The target was a CN hydrolase domain-containing protein from unclassified Candidatus Altiarchaeales, possibly a single domain of it. Its site comprised the N-terminal stretch, a patch of strands with neighbouring loops, and a tail ending in two phenylalanines.

Target sequence: MKVGVIESTPIRLDYMNGDFEKAEDLLRKENINIIYRTVATIEPYHGTIFVDKPQGDSAKKVIGKNKIKIYRQKPFF

Starting minibinder, 85 residues: MRFVILIKLKESKEKPDRFLEALKFEASLEDARAFLREVAEELAKKARKKFENVRIEKLSDNMLAVRGIKKGDEYTLYIRLIEIN

Here is the predicted structure of the unmutated complex.
């Protein structure tokens, strides 16, 4: 098995109000690497942006400075 | 080939699913599937510290589930291999 796995930080946002797309644009402008993204198909309609783990704190700061709500999640383990 | 392994938690029927992590990597399909199994095994090992009846179920060649019980509630981690371009 090849080693070289990119880990990520999940950032959960509202999907239906435009915040998700705005956050994506902001992260790309700041050269933050978006690894993957996915959206819920049921309520609450949240989307999750997965960013390169070392950039996680920077990503959250950029999104927060633009008054976009990030939904916190408690660790599962 | 480029892949993501996506890890999703289903806690109960009344709670929304939580996306816990995405792991991005390059591998052959064969190696990616082997890594998918490794991730599931590591998650199962962690789960056995807190959950009862922990088991790994193969749902498809590209998706495994780690299931466990805590205080009468069943929890499922879905671990899915996704090819990306």
């Amino acid at each position: 098995m090849k080693v070289g796995v990119i880990e990520s930080t999940p950032i959960r946002l509202d999907y239906m109000n435009g915040d998700f797309e705005k956050a994506e644009d902001l992260l790309r402008k700041e050269n933050i690497n978006i690894i993957y993204r996915t959206v819920a198909t049921i309520e609450p309609y949240h989307g999750t942006i997965f960013v390169d783990k070392p950039q996680g704190d920077s990503a959250k700061k950029v999104i927060g400075k633009n008054k976009i709500k990030i939904y916190r999640q408690k660790p599962f383990f | 080939m480029r892949f993501v392994i996506l890890i999703k938690l289903k806690e109960s029927k009344e709670k929304p699913d939580r996306f816990l992590e995405a792991l991005k990597f390059e591998a052959s399909l064969e190696d990616a599937r082997a890594f998918l199994r490794e991730v599931a095994e590591e998650l199962a090992k962690k789960a056995r510290k807190k959950f009862e009846n922990v088991r790994i179920e193969k749902l498809s060649d590209n998706m495994l589930a780690v299931r466990g019980i805590k205080k009468g509630d069943e929890y499922t981690l879905y671990i899915r291999l996704i090819e990306i371009n």

All structures and binding outcomes here were computed, not measured. Each trial mutated the template, meaning the best binder so far.

Adding F19->G/E38->Q in trial 1 was predicted to make binding far weaker. Binder F19, on strand 2, had rested against target T38, T48 and F50, while E38 on the binder's first helix had no steady partner. The variant could not be placed reliably. Glycine removes the ring and loosens a strand, making it the likelier cause.

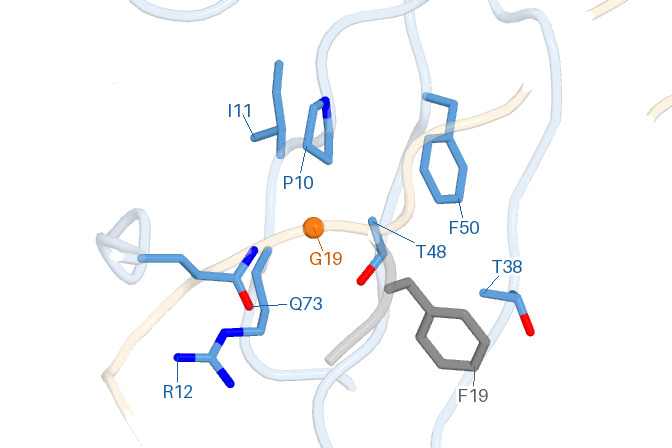
F19->G laid onto the template's pose near target T38, T48 and F50, with the old side chain gray, the new one orange and target residues blue. Dashes in these pictures mark polar contacts in a single prediction; the text follows the consensus of the predictions, so the two can differ.

Trial 2 evaluated E21->D/A47->M, and the result was a tighter predicted binder. Binder E21 had sat near the like charge of target E7, and the shorter aspartate hydrogen-bonded to the side chain and backbone of target S8. On the helix, A47 had only grazed target F77, whereas methionine reached both F76 and F77. Either gain may have mattered, and both mutations were carried forward.

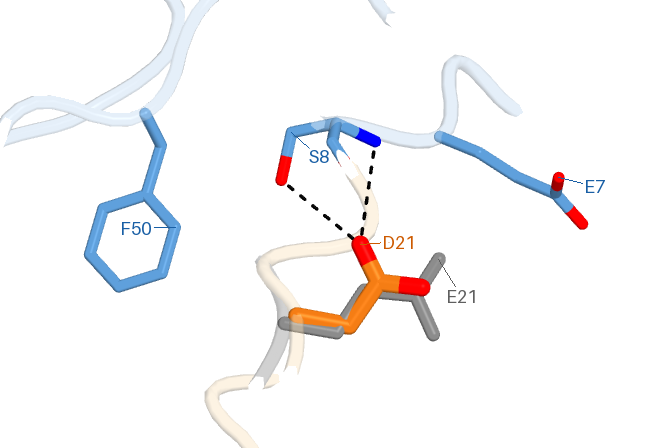
E21->D beside target E7, S8 and F50.

In trial 3, F25->W/A27->P/M47->L was modelled as strongly affinity-lowering. Binder F25 had lain against target V5 and M47 against the terminal phenylalanines, while A27 had no lasting contact. No dependable pose emerged. Tryptophan may have been too large, or proline, which lacks an amide hydrogen, may have disrupted strand 2.

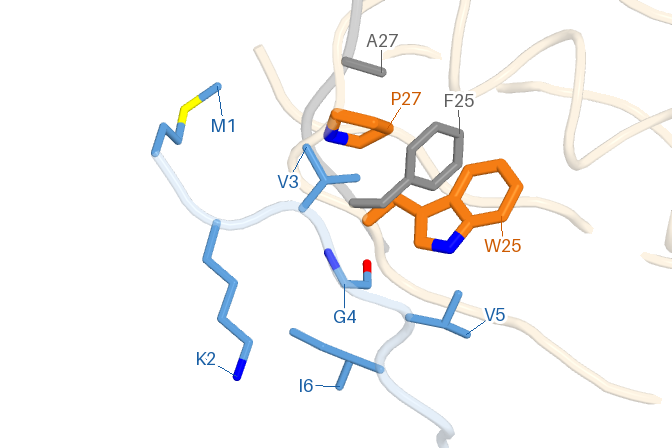
F25->W/A27->P along target M1 to I6.

Relative to the template, L20->F/F35->V in trial 4 made a much poorer predicted binder. Binder position 20 extended its reach from target F76 to F77 as well, while position 35 exchanged target K2 and V5 for V3. Binder D21 lost its bond to the target S8 backbone, and E38 lost a salt bridge that the template made with target K2. The added aromatic contact apparently could not offset these changes.

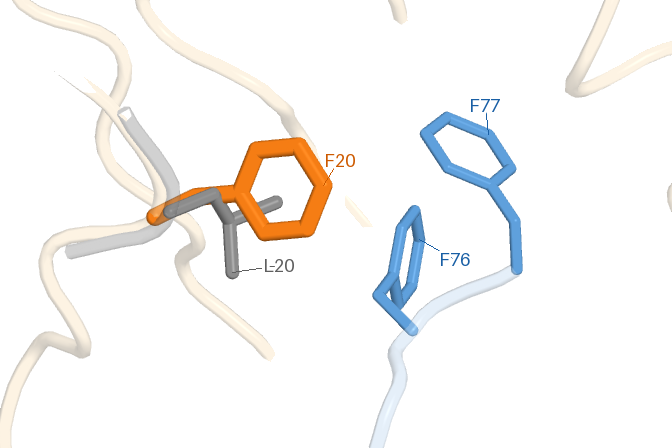
L20->F beside target F76 and F77.

Predicted binding after D21->R/K24->L/E38->W in trial 5 was greatly reduced. Binder R21 formed a salt bridge with target E7 in place of the bonds to S8, and W38 gave up the pairing with target K2. Binder L24 kept the backbone bond to target I6 and the contact with I35, adding packing against I6. The lost polar contacts seemed to outweigh the new charge pair.

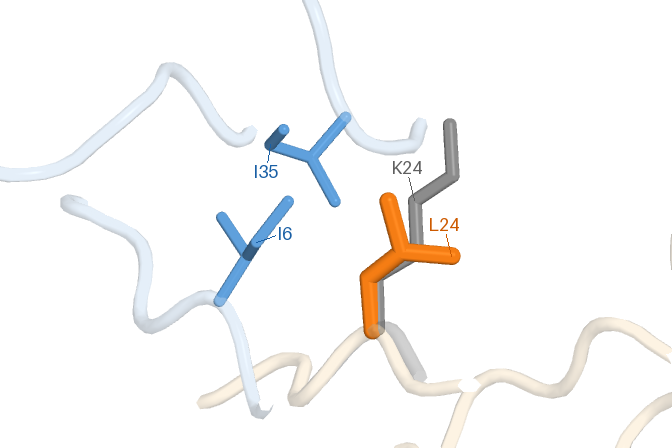
K24->L beside target I6 and I35.

Introducing E26->I/L43->V/K46->W in trial 6 was expected to weaken binding severely. Binder E26 had no steady partner, but L43 and K46 had both lain against target F77. The variant's placement was uncertain. Valine is shorter than leucine and less suited to a helix, and tryptophan is bulky, so they may have spoiled the seat for that ring.

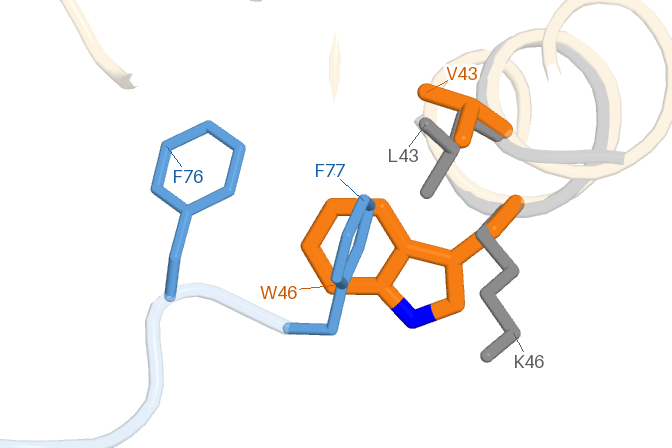
L43->V/K46->W laid onto the template's pose near target F76 and F77.

Trial 7 tested D21->L/L77->F, which gave a far looser binder in the model. Leucine could not supply the side-chain hydrogen bonds of binder D21 to target S8, and a ring at binder position 77, on strand 5, may have crowded its partner, target F76. Without a trustworthy pose, the cause remained open.

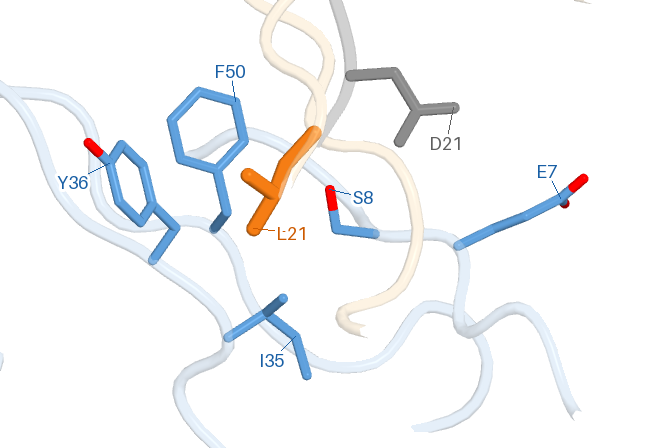
D21->L laid onto the template's pose near target E7, S8 and F50.

Variant R18->F/M47->V, trial 8, was computed to lower affinity sharply. Binder F18 lay against target R12, Q73 and K74, but lacked arginine's hydrogen bond to the K74 backbone. Binder V47 retained target F77 and lost F76. Both losses plausibly hurt, despite a new salt bridge from binder E11 to target K74.

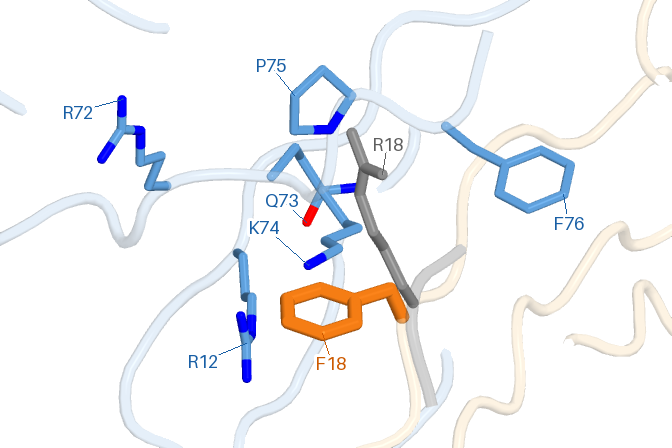
R18->F among target R12, Q73 and K74.

Compared with the template, L6->M/L43->S in trial 9 made a poorer predicted binder. On strand 1, binder M6 kept target Y36 but lost F50, and the small, polar S43 scarcely reached target F77. Binder D21 also lost its bond to the target S8 backbone. Thinner hydrophobic cover of the two phenylalanines was a reasonable explanation.

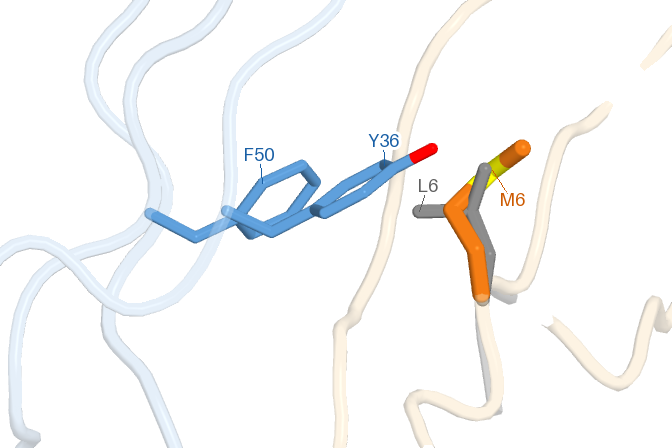
L6->M beside target Y36 and F50.

Modelled binding after D21->N/A27->L/F51->Y in trial 10 was about unchanged, and the template was kept. Binder N21 preserved both bonds to target S8, suggesting that a short polar group mattered more there than charge. Binder Y51 still met target F76 and L27 found no steady partner, while M47 slipped off target F77.

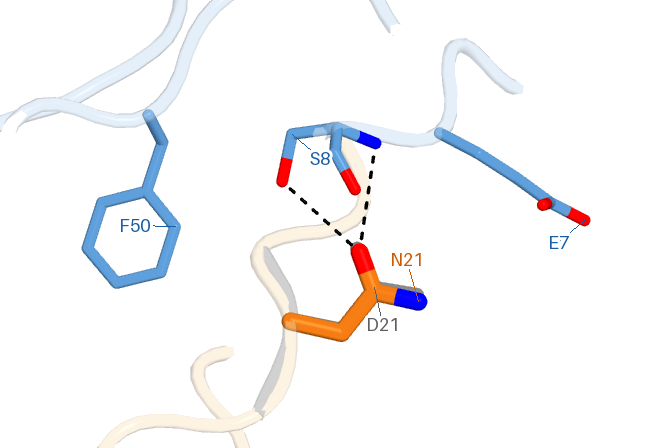
D21->N beside target E7, S8 and F50.

Adding P16->Y/L23->I/E26->T in trial 11 was predicted to tighten binding. Binder P16, in a loop, had touched target P44; tyrosine kept that contact and both hydrogen-bonded to and leaned on target R12. Binder T26 gained packing and a backbone-to-backbone bond with target V3, perhaps helped by threonine's preference for strands. Binder position 23 went from resting on target E7 to brushing V5, I6 and E7. All three mutations entered the template, their separate contributions unresolved.

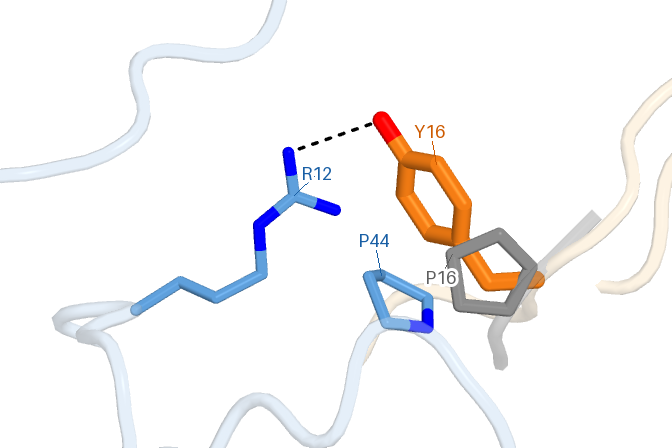
P16->Y beside target R12 and P44.

Trial 12 examined K24->L/K45->S, and the variant was predicted to bind about as tightly as the template. Binder L24 again added packing on target I6 and kept the backbone bond, which needs no particular side chain. Binder position 45 made no steady contact before or after. Neither mutation was retained.

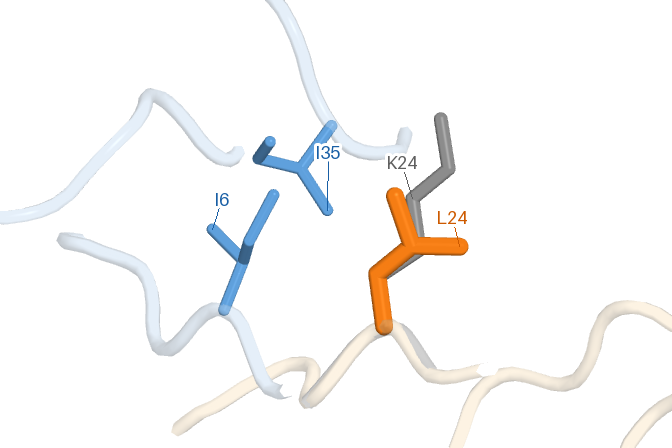
K24->L next to target I6 and I35.

In trial 13, R18->E/E38->I was modelled as strongly affinity-lowering. Binder E18 hydrogen-bonded to target Q73 instead of the K74 backbone, and I38 lost the salt bridge to target K2. Binder T26 and A27 also let go of target V3 and K2, so that bridge may have helped hold the target's N-terminus in place.

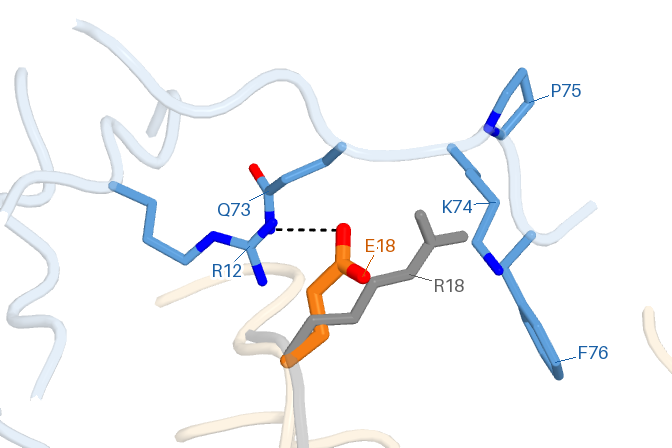
R18->E among target R12, Q73 and K74.

Against the template, F19->P/K24->L/E38->I in trial 14 made a far poorer predicted binder. Binder P19 still touched target T38, T48 and F50, though proline offers less surface and fits strands badly, and L24 behaved as before. Binder I38 only brushed target M1, and the hold on target K2 and V3 was again lost. Since L24 had been tolerated in trial 12, the other two mutations were the likelier causes.

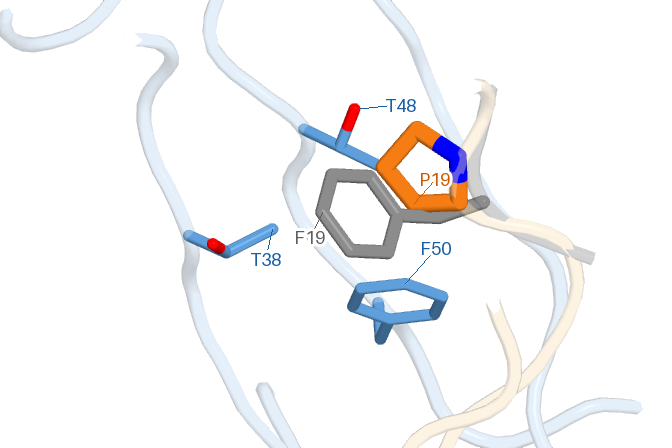
F19->P against target T38, T48 and F50.

Computed binding after R18->E/K24->L in trial 15 fell steeply. Binder E18 left target Q73 and K74 for a salt bridge with R12, and the pose shifted. Binder L24 now also reached target I6 and F50, but binder L6 lost target Y36 and F50, and binder Y16 lost target P44. Given trial 12, the charge reversal was the probable cause.

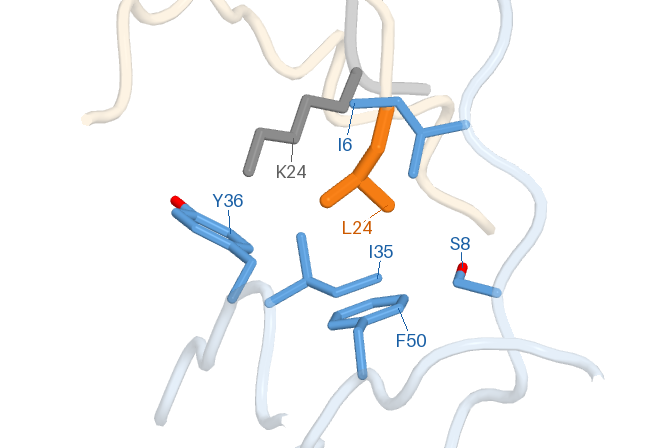
K24->L near target I6, I35 and F50.

Introducing Y16->F/F25->W/A27->M in trial 16 was expected to make binding much weaker. Binder F16 lacked the hydroxyl that had probably bonded to target R12, while positions 25 and 27 grew larger where they had met target V5 and K2. No reliable pose was found, as with the other W25 variant, although that mutation was never tested alone.

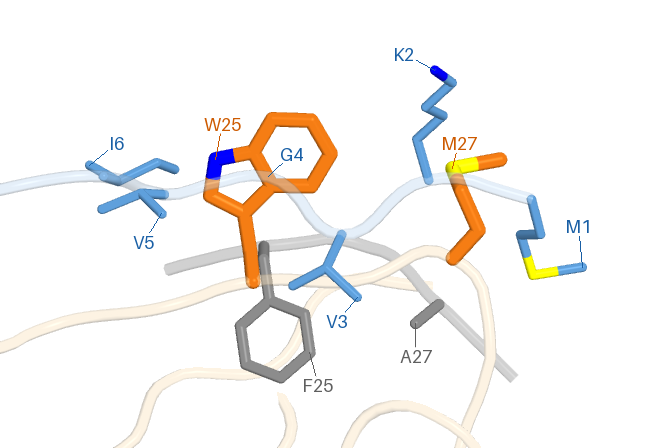
F25->W/A27->M along target M1 to I6.

The best design came from trial 11 and carried P16->Y/E21->D/L23->I/E26->T/A47->M. It was predicted to bind better than the start, with a confidently modelled interface.

Final sequence: MRFVILIKLKESKEKYDRFLDAIKFTASLEDARAFLREVAEELAKKMRKKFENVRIEKLSDNMLAVRGIKKGDEYTLYIRLIEIN

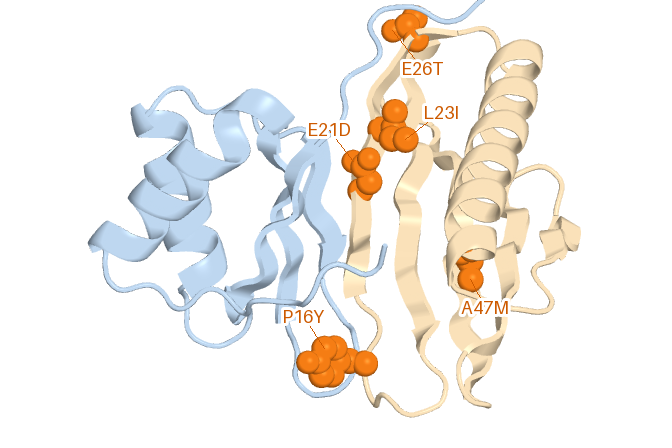
The final complex, with the target pale blue, the binder pale orange and side chains that differ from the start as orange spheres.

The predictions favored a binder strand running along the target's N-terminal stretch, with backbone bonds from binder A22, K24 and T26 to target S8, I6 and V3. Around it they favored substantial hydrophobic side chains: binder F19 and L6 over target F50, binder V4, L6, I82 and I84 on target Y36, and binder L20, L43, M47 and L77 around target F76 and F77. The preferred polar residues were tyrosine at binder position 16 for target R12, arginine at 18 for the target K74 backbone, aspartate or asparagine at 21 for target S8, and glutamate at 38 for target K2. Binder L24, S45 and Y51 appeared tolerated.

Because every mutation came with others, the changes to avoid were inferred. In the binder they were glycine or proline in strand 2, smaller residues at 35, 43 or 47, tryptophan at 25, leucine or arginine at 21, loss of R18, and hydrophobic replacement of E38.